Antibody side chains at the surface of a blue copper domain

The surface that this antibody covered was mostly loop, with a little strand along one side. It offered an exposed glutamate, a polar stretch running into small and aliphatic residues, and a neighbouring leucine and histidine. It belonged to a blue (type 1) copper domain-containing protein from a Gemmatimonadota bacterium.

The target sequence was: MRARLMIVPLAAAILACGGSSDSTAPGTGSTGGTGGTGGTTPVATTSVEMLNTSFTPRAIRVAPGATVTWTNSDGIAHNVTFAAAANVPASANFAAGSVALQMPAAAGTYAYSCTLHPGMSGTVTVQ

The starting antibody Fv was: VH: EVQLQESGPSLVKPSQTLSLTCSVTGDSVASGIWSWIRKFPGNKLEYMGYISRYGNTHYHPSLKSRISITRDTSKNQHYLQLSSVTTEDTATYYCANANLEYWGEGTLVTVSA VL: DIVLTQSPATLSVTPGDSVSLSCRASQSISNVLHWYQQKSHESPRLLIKYASESLSGIPSRFSGSGSGTDFTLSINSVETEDFGMYFCQQGLILPATFGGGTKLEIK

Predicted structure:
């Protein structure tokens, strides 16, 4: 008898357009990379785009335990991999759609990257 | 089920612009990434480029000066334009989704005087 | 551009034989290597994604292996409907590229 288990990671794209008035985060060594320069004021959002081999916004700010959604718009494979200390499981490689990862409850700035593309990195600040 | 179908002329004269349409059903052009691929005589496949969900495009470097991929989300279609064609652009043209799991049937375009 | 070299260019086999098709990348592409079948007058059909992941609707006689630069598509007990072209494709580094193909033909 055939098995008809199709495992398609379907992430609902939840567009949450929150207020973006950010204050400077004190005393953190943020290492997120954007195409921009200057202060890395995190954007209040739970949605990140993967585009031009970059995370946009590169630095975001979320509530403790928030679910953040990464959408791949690049047409090549990417992943979202946090440093081990964050205890956030890495996403699978994906070339289409979105993945959702739950952020830690502990306040802090958590760096992540795509392990397939050197230099493709970002940060999530949990306040 | 996602389905894709190419349409457009099968014969184009040198120096003209090749224009093709991909009609998509079973998914939204506005929310996906949509690709064009061509297969030359002799079975060589070339990934031509894509258009992303925000309308951003990426093109094969050898085509960058001649290629345009656009979309019309109200018609659920995306389009290929290739300008200044030569006989070397004779190929079967396919549209596909981002991960190249769903392909159109392909349309042969011959560039001939 | 990442060059994918497929070998052999042609495999002539009898139905029931088991075969392996090779794809070698000019630099590491991790596991981001996909295999396609294309029969005469048809569109390419995705057989294996990410080197070894099977897909719904693809016969279990197709399997893939490899990582880095060396990849293999295996067909256990070739059936008459399997004859055609097989292409590998990498999706790690733009531009995405295809191998030159292997023709599987009846002996």
């Amino acid at each position: 008898m055939r098995a008809r288990l199709m495992i398609v990671p379907l992430a609902a794209a939840i567009l949450a357009c929150g207020g973006s008035s950010d204050s400077t985060a004190p005393g953190t060594g943020s290492t997120g990379g954007t195409g921009g320069t200057g202060g890395t004021t995190p954007v209040a959002t739970t949605s990140v785009e993967m585009l031009n081999t970059s995370f946009t916004p590169r630095a975001i700010r979320v509530a403790p335990g928030a679910t953040v959604t990464w959408t791949n718009s690049d047409g090549i494979a990417h992943n979202v991999t946090f440093a081990a200390a964050a205890n956030v499981p890495a996403s699978a490689n994906f070339a289409a759609g979105s993945v959702a990862l739950q952020m830690p409850a502990a306040a802090g700035t958590y760096a992540y990257s795509c392990t397939l593309h050197p230099g493709m990195s970002g940060t999530v600040t949990v306040q | 089920e996602v389905q894709l179908q190419e349409s457009g002329p099968s014969l184009v004269k040198p120096s003209q612009t090749l224009s093709l349409t991909c009609s998509v059903t079973g998914d939204s052009v506005a929310s996906g990434i949509w690709s064009w691929i061509r297969k030359f005589p002799g079975n060589k496949l070339e990934y031509m480029g894509y258009i992303s969900r925000y309308g951003n495009t990426h093109y094969h470097p050898s085509l960058k000066s001649r290629i345009s991929i656009t979309r019309d989300t109200s018609k659920n279609q995306h389009y290929l334009q290739l300008s200044s064609v030569t006989t070397e652009d004779t190929a079967t043209y396919y549209c596909a989704n981002a991960n190249l799991e769903y392909w159109g049937e392909g349309t042969l375009v011959t560039v001939s005087a | 551009d990442i060059v994918l070299t497929q070998s052999p260019a042609t495999l002539s086999v009898t139905p029931g034989d088991s075969v392996s098709l090779s794809c070698r990348a000019s630099q590491s592409i991790s596991n981001v290597l996909h295999w396609y079948q294309q029969k005469s007058h048809e569109s390419p059909r995705l057989l294996i994604k990410y080197a070894s992941e099977s897909l719904s609707g693809i016969p279990s006689r197709f399997s893939g292996s490899g990582s880095g630069t060396d990849f293999t598509l295996s067909i256990n007990s070739v059936e008459t409907e399997d004859f055609g072209m097989y292409f590998c494709q990498q999706g790690l580094i733009l531009p995405a590229t295809f191998g030159g193909g292997t023709k599987l033909e009846i002996k």

All the structures and binding effects here were calculated, and it would take experiments to confirm them. I'll mark binder residues HC or LC, for heavy or light chain, numbered sequentially along each. Residues without a prefix are the target's.

At the start, HC CDR2 lay against E49, L51, T71 and the S73 to G75 stretch, while the LC loops covered I76, A77, N93, A95, L116 and H117. A script chose the replacements, and each mutant was compared with its parent, the best design up to then.

We began with HC S52G and LC G91P. The serine in CDR2 rested on S73, and the glycine in CDR3 made a backbone-to-backbone hydrogen bond with A77. With these replacements, the parent was predicted to remain the better binder. The mutant had no reliable pose. Proline may have strained the backbone that met A77, but the loss of the serine could also have mattered.

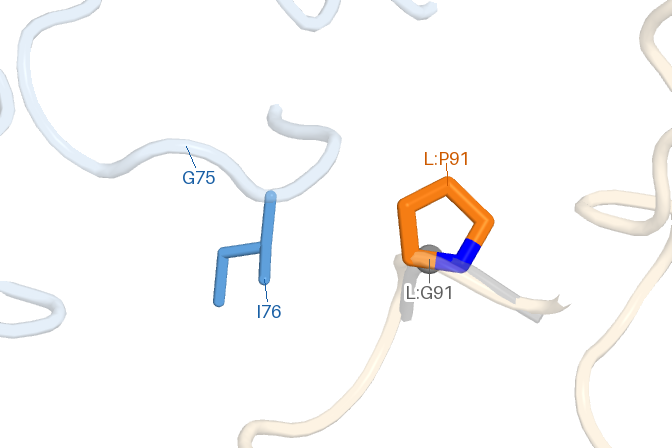
LC G91P laid onto the parent's pose near G75 and I76, with the old side chain gray, the new one orange and target residues blue, as in all the close-ups. In every panel, a dashed line is a polar contact in that particular model; the description keeps to bonds found in a majority of the models.

Next came LC S30I and LC A96L. The CDR1 serine only grazed L116, and the CDR3 alanine had no lasting target contact. What followed for predicted binding was a large enhancement. LC I30 packed against L116, and LC L96 brushed G75 and I76. The pose shifted, costing LC V32 its contact with A77 and LC Y50 its hydrogen bond to the A95 backbone. Better hydrophobic cover probably outweighed those losses, though the credit belonged to the pair. This mutant became the parent.

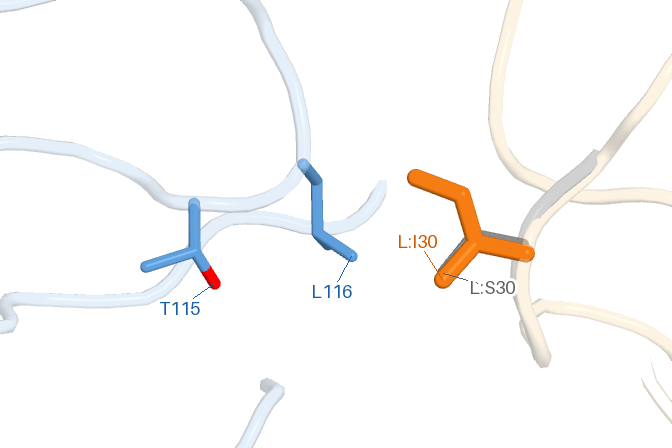
LC S30I beside T115 and L116, with the old binder laid onto the new pose.

HC I33, in CDR1, now lay against S73 and D74, while LC L92, in CDR3, packed on L116 and H117 and hydrogen-bonded to H117 through its backbone. Introducing HC I33Y and LC L92G gave a steep decline in predicted binding. In a shifted pose, the tyrosine touched S73 and bonded to the N72 backbone, and LC L96 settled against I76, but LC Y50 left A77. The glycine kept the backbone bond and lost the leucine's packing, a plausible cost that could not be separated from the tyrosine's effect.

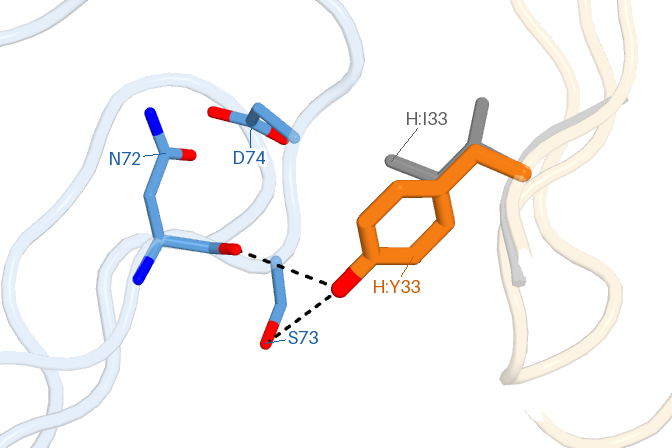
HC I33Y near N72, S73 and D74, with the old binder laid onto the new pose.

LC L94D and LC L96A replaced a CDR3 leucine that packed on I76 and another that lightly touched G75 and I76. Here the parent was predicted to be much the better binder. No dependable pose emerged. I would infer that a carboxylate was a poor partner for the greasy I76, and that going back to alanine removed further cover.

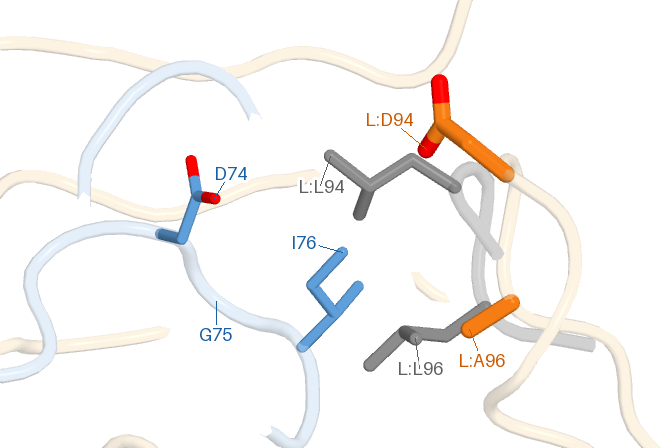
LC L94D and LC L96A laid onto the parent's pose near D74, G75 and I76.

The binder was then changed by HC I33V and LC L92E, again at the isoleucine on S73 and D74 and the leucine on L116 and H117. The computed result was severe impairment. Without a trustworthy pose, I can only suggest that a charge beside L116 was costly, perhaps compounded by the shorter valine.

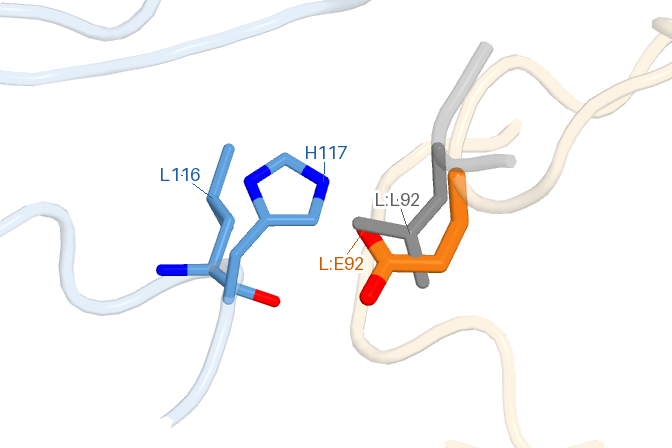
LC L92E laid onto the parent's pose beside L116 and H117.

HC I33Q, made alone, put an amide in place of the isoleucine that touched S73 and D74. It gave no appreciable shift in predicted binding, and the parent stayed. The glutamine still packed on S73, HC Y50 gained a hydrogen bond to the S73 backbone, and LC V32 regained A77. This polar patch apparently did not require a hydrophobic partner at HC 33.

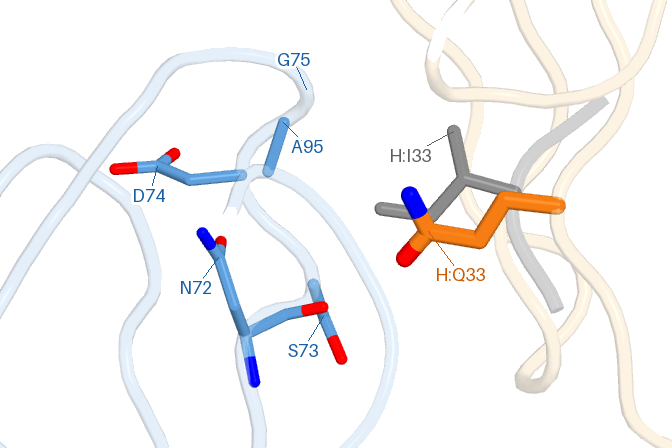
HC I33Q near S73, D74 and G75.

HC R53M came with LC I93Y. The CDR2 arginine formed a salt bridge with E49 and lay on T71, whereas the CDR3 isoleucine scarcely reached I76. The mutant was predicted to roughly match the parent, which was kept. The methionine only skimmed T71 and S73, the tyrosine packed on H117, and LC V32 touched A77. Either the salt bridge was worth little, or the new packing made up for it.

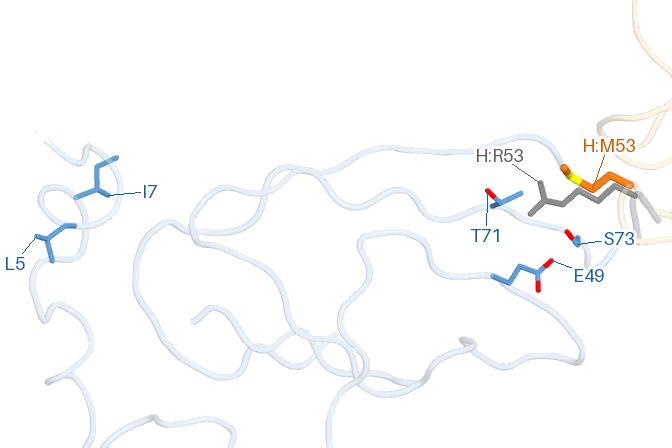
HC R53M near E49, T71 and S73.

HC A98M lengthened a CDR3 alanine that sat against the target's A96. What followed for modelled binding was a large impairment. The methionine lay on G75 instead. Since this was the only replacement, I would infer that a long side chain fitted poorly here, even though it found something to touch.

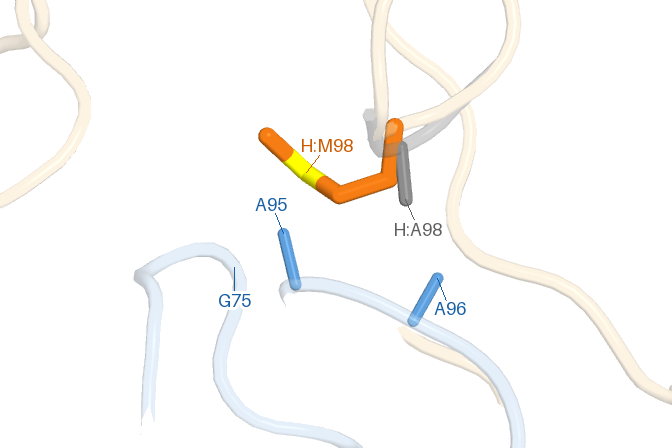
HC A98M near G75, A95 and A96, with the old binder laid onto the new pose.

LC L92F put an aromatic ring in place of the leucine on L116 and H117. The result was a decline in predicted binding. The phenylalanine kept both packing partners and the backbone bond, and LC V32 gained A77, so the contacts did not explain the loss. Leucine's shape may simply have fitted better.

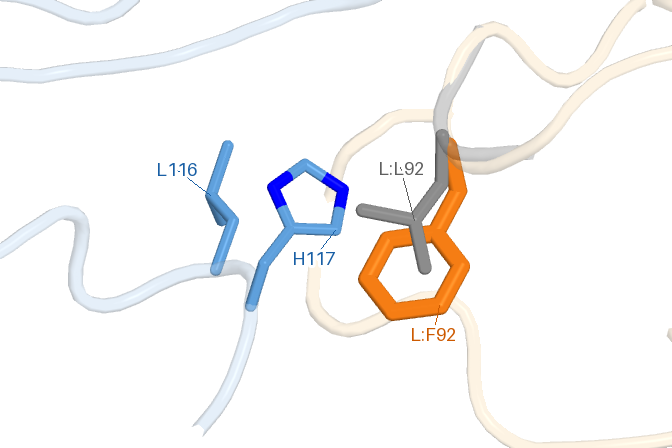
LC L92F beside L116 and H117, with the old binder laid onto the new pose.

LC V32L added one carbon to a CDR1 valine that packed on L116. The parent was expected to be by far the better binder. The leucine still reached L116, but LC Y50 lost its packing on A77, LC G91 its backbone bond to A77, and LC L92 its packing on H117. The extra bulk seemed to prop its neighbours away from the target.

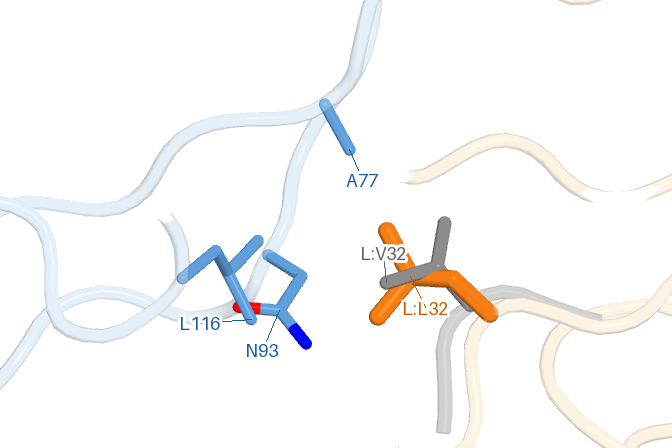
LC V32L among A77, N93 and L116.

Then came LC N31R and LC Y50I. The CDR1 asparagine lightly touched N93 and L116, and the CDR2 tyrosine lay across A77 and N93. The computed consequence was severe impairment, and no convincing pose was found. Losing the broad ring, crowding in a long cation, or both could have been responsible.

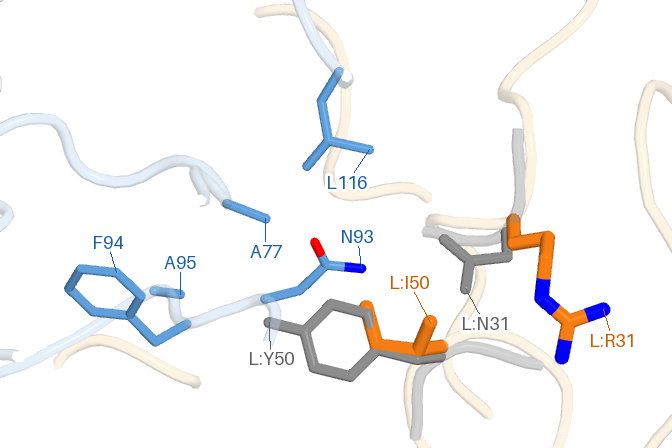
LC Y50I and LC N31R laid onto the parent's pose near A77, N93, A95 and L116.

HC S52N replaced a serine that by now made only glancing contact with S73. It gave an improvement in predicted binding. The asparagine hydrogen-bonded to the S73 backbone, which its longer polar side chain was presumably better placed to reach. LC V32 also regained A77, though that had happened in mutants that did not improve. HC N52 joined LC I30 and LC L96 in the new parent.

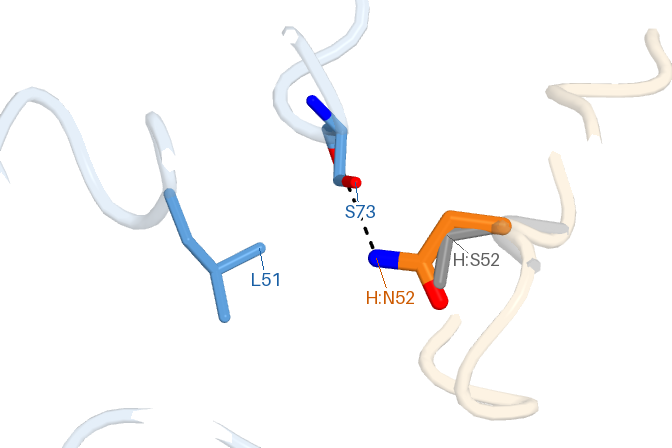
HC S52N near L51 and S73.

HC A98L and LC G91D replaced the alanine against A96 and the glycine whose backbone bonded to A77. The parent was predicted to stay ahead. The leucine lay on G75, as methionine had, and the aspartate kept the backbone bond. But the pose moved, and HC Y50 lost its packing on D74, as did LC V32 on A77. Added bulk at either position could have displaced the binder.

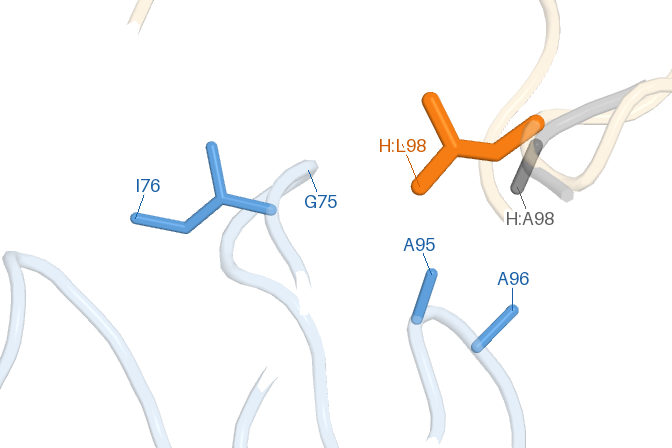
HC A98L near G75, I76, A95 and A96.

HC I33T and HC R53Y changed the isoleucine on S73 and the arginine paired with E49. What followed for predicted binding was a large impairment. The threonine made no stable contact, and the tyrosine just grazed S73. As the pose shifted, hydrogen bonds from HC Y54 to E49 and from LC N31 to N93 disappeared, along with HC A98's packing on A96. Both positions had accepted other replacements, so these particular shapes, or the loss of both contacts together, may have been the trouble.

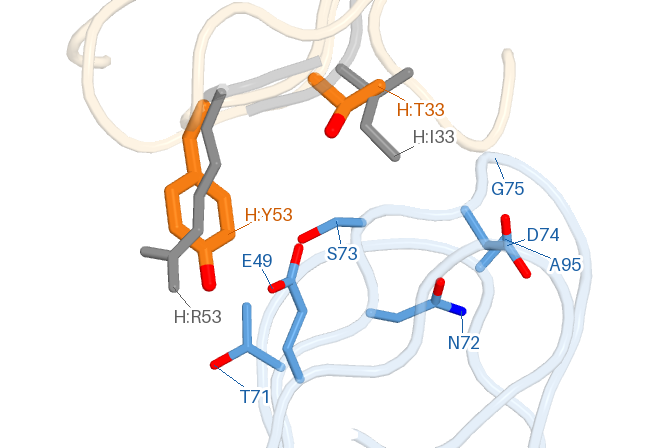
HC R53Y and HC I33T near E49, T71 and S73.

HC Y54R replaced a CDR2 tyrosine that hydrogen-bonded to E49 and packed on E49 and S73. It brought no real shift in computed binding, so the parent was retained. The arginine lay against E49 and formed a salt bridge with it, apparently an even trade for the tyrosine's interactions.

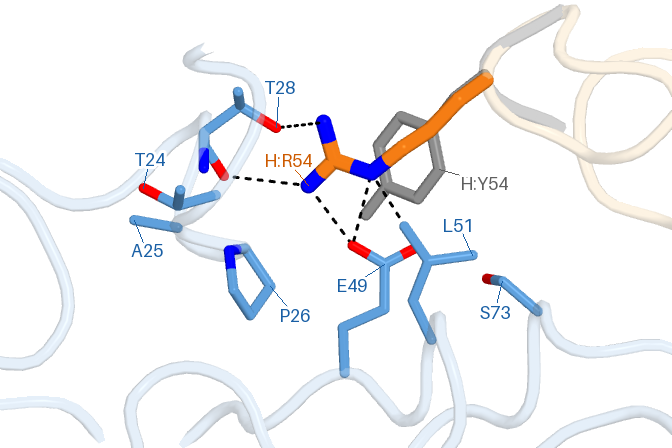
HC Y54R near E49, L51 and S73.

HC A98G was combined with LC I93E. The alanine packed on A96, and the isoleucine barely reached I76. The mutant was predicted to outperform its parent, and both replacements were kept. The glycine only brushed A96 and the glutamate only brushed I76, so the contacts left the gain unexplained. Relief of crowding would fit the results with methionine and leucine at HC 98, but the glutamate may have contributed.

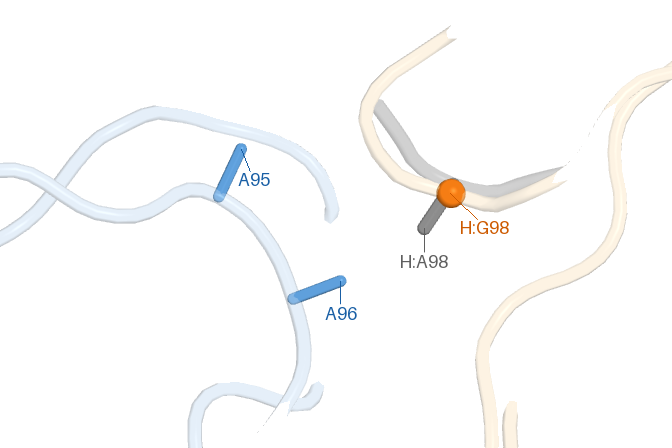
HC A98G beside A95 and A96.

That mutant was the best design overall, carrying HC S52N and A98G with LC S30I, I93E and A96L. It had a confidently modelled interface and was predicted to bind far better than the starting antibody.

Its sequence was: VH: EVQLQESGPSLVKPSQTLSLTCSVTGDSVASGIWSWIRKFPGNKLEYMGYINRYGNTHYHPSLKSRISITRDTSKNQHYLQLSSVTTEDTATYYCANGNLEYWGEGTLVTVSA VL: DIVLTQSPATLSVTPGDSVSLSCRASQSIINVLHWYQQKSHESPRLLIKYASESLSGIPSRFSGSGSGTDFTLSINSVETEDFGMYFCQQGLELPLTFGGGTKLEIK

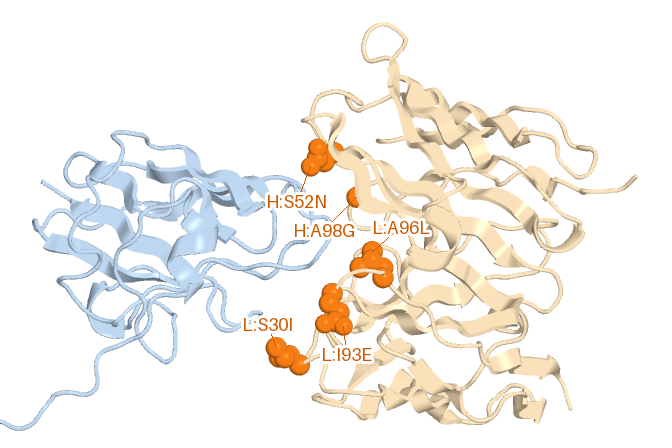
The whole final complex, with the target pale blue, the binder pale orange and side chains that differ from the start as orange spheres.

So what did this target want? Around L116, H117 and I76, the predictions favored aliphatic side chains of closely fitted size: isoleucine at LC 30, valine at LC 32, and leucine at LC 92, 94 and 96, with the evidence for 30, 94 and 96 coming from paired replacements. The best design also kept LC G91 against the A77 backbone, LC Y50 across A77 and N93, and LC N31 bonded to N93.

On the heavy-chain side, the predictions favored hydrogen bonds to the target's backbone, from asparagine at HC 52 to S73, alongside the untested HC Y50 to D74. HC R53 and HC Y54 attended E49, where a second arginine offered no computed advantage. HC 33 accepted isoleucine or glutamine, and HC 98 did best when small.

The predictions argued against extra bulk at HC 98, LC 32 and LC 92. Less certainly, since each came with another replacement, they disfavored giving up LC G91 or LC Y50, arginine at LC 31, and acidic residues at LC 92 or 94, although glutamate was accepted between them at LC 93, which hardly touched the target.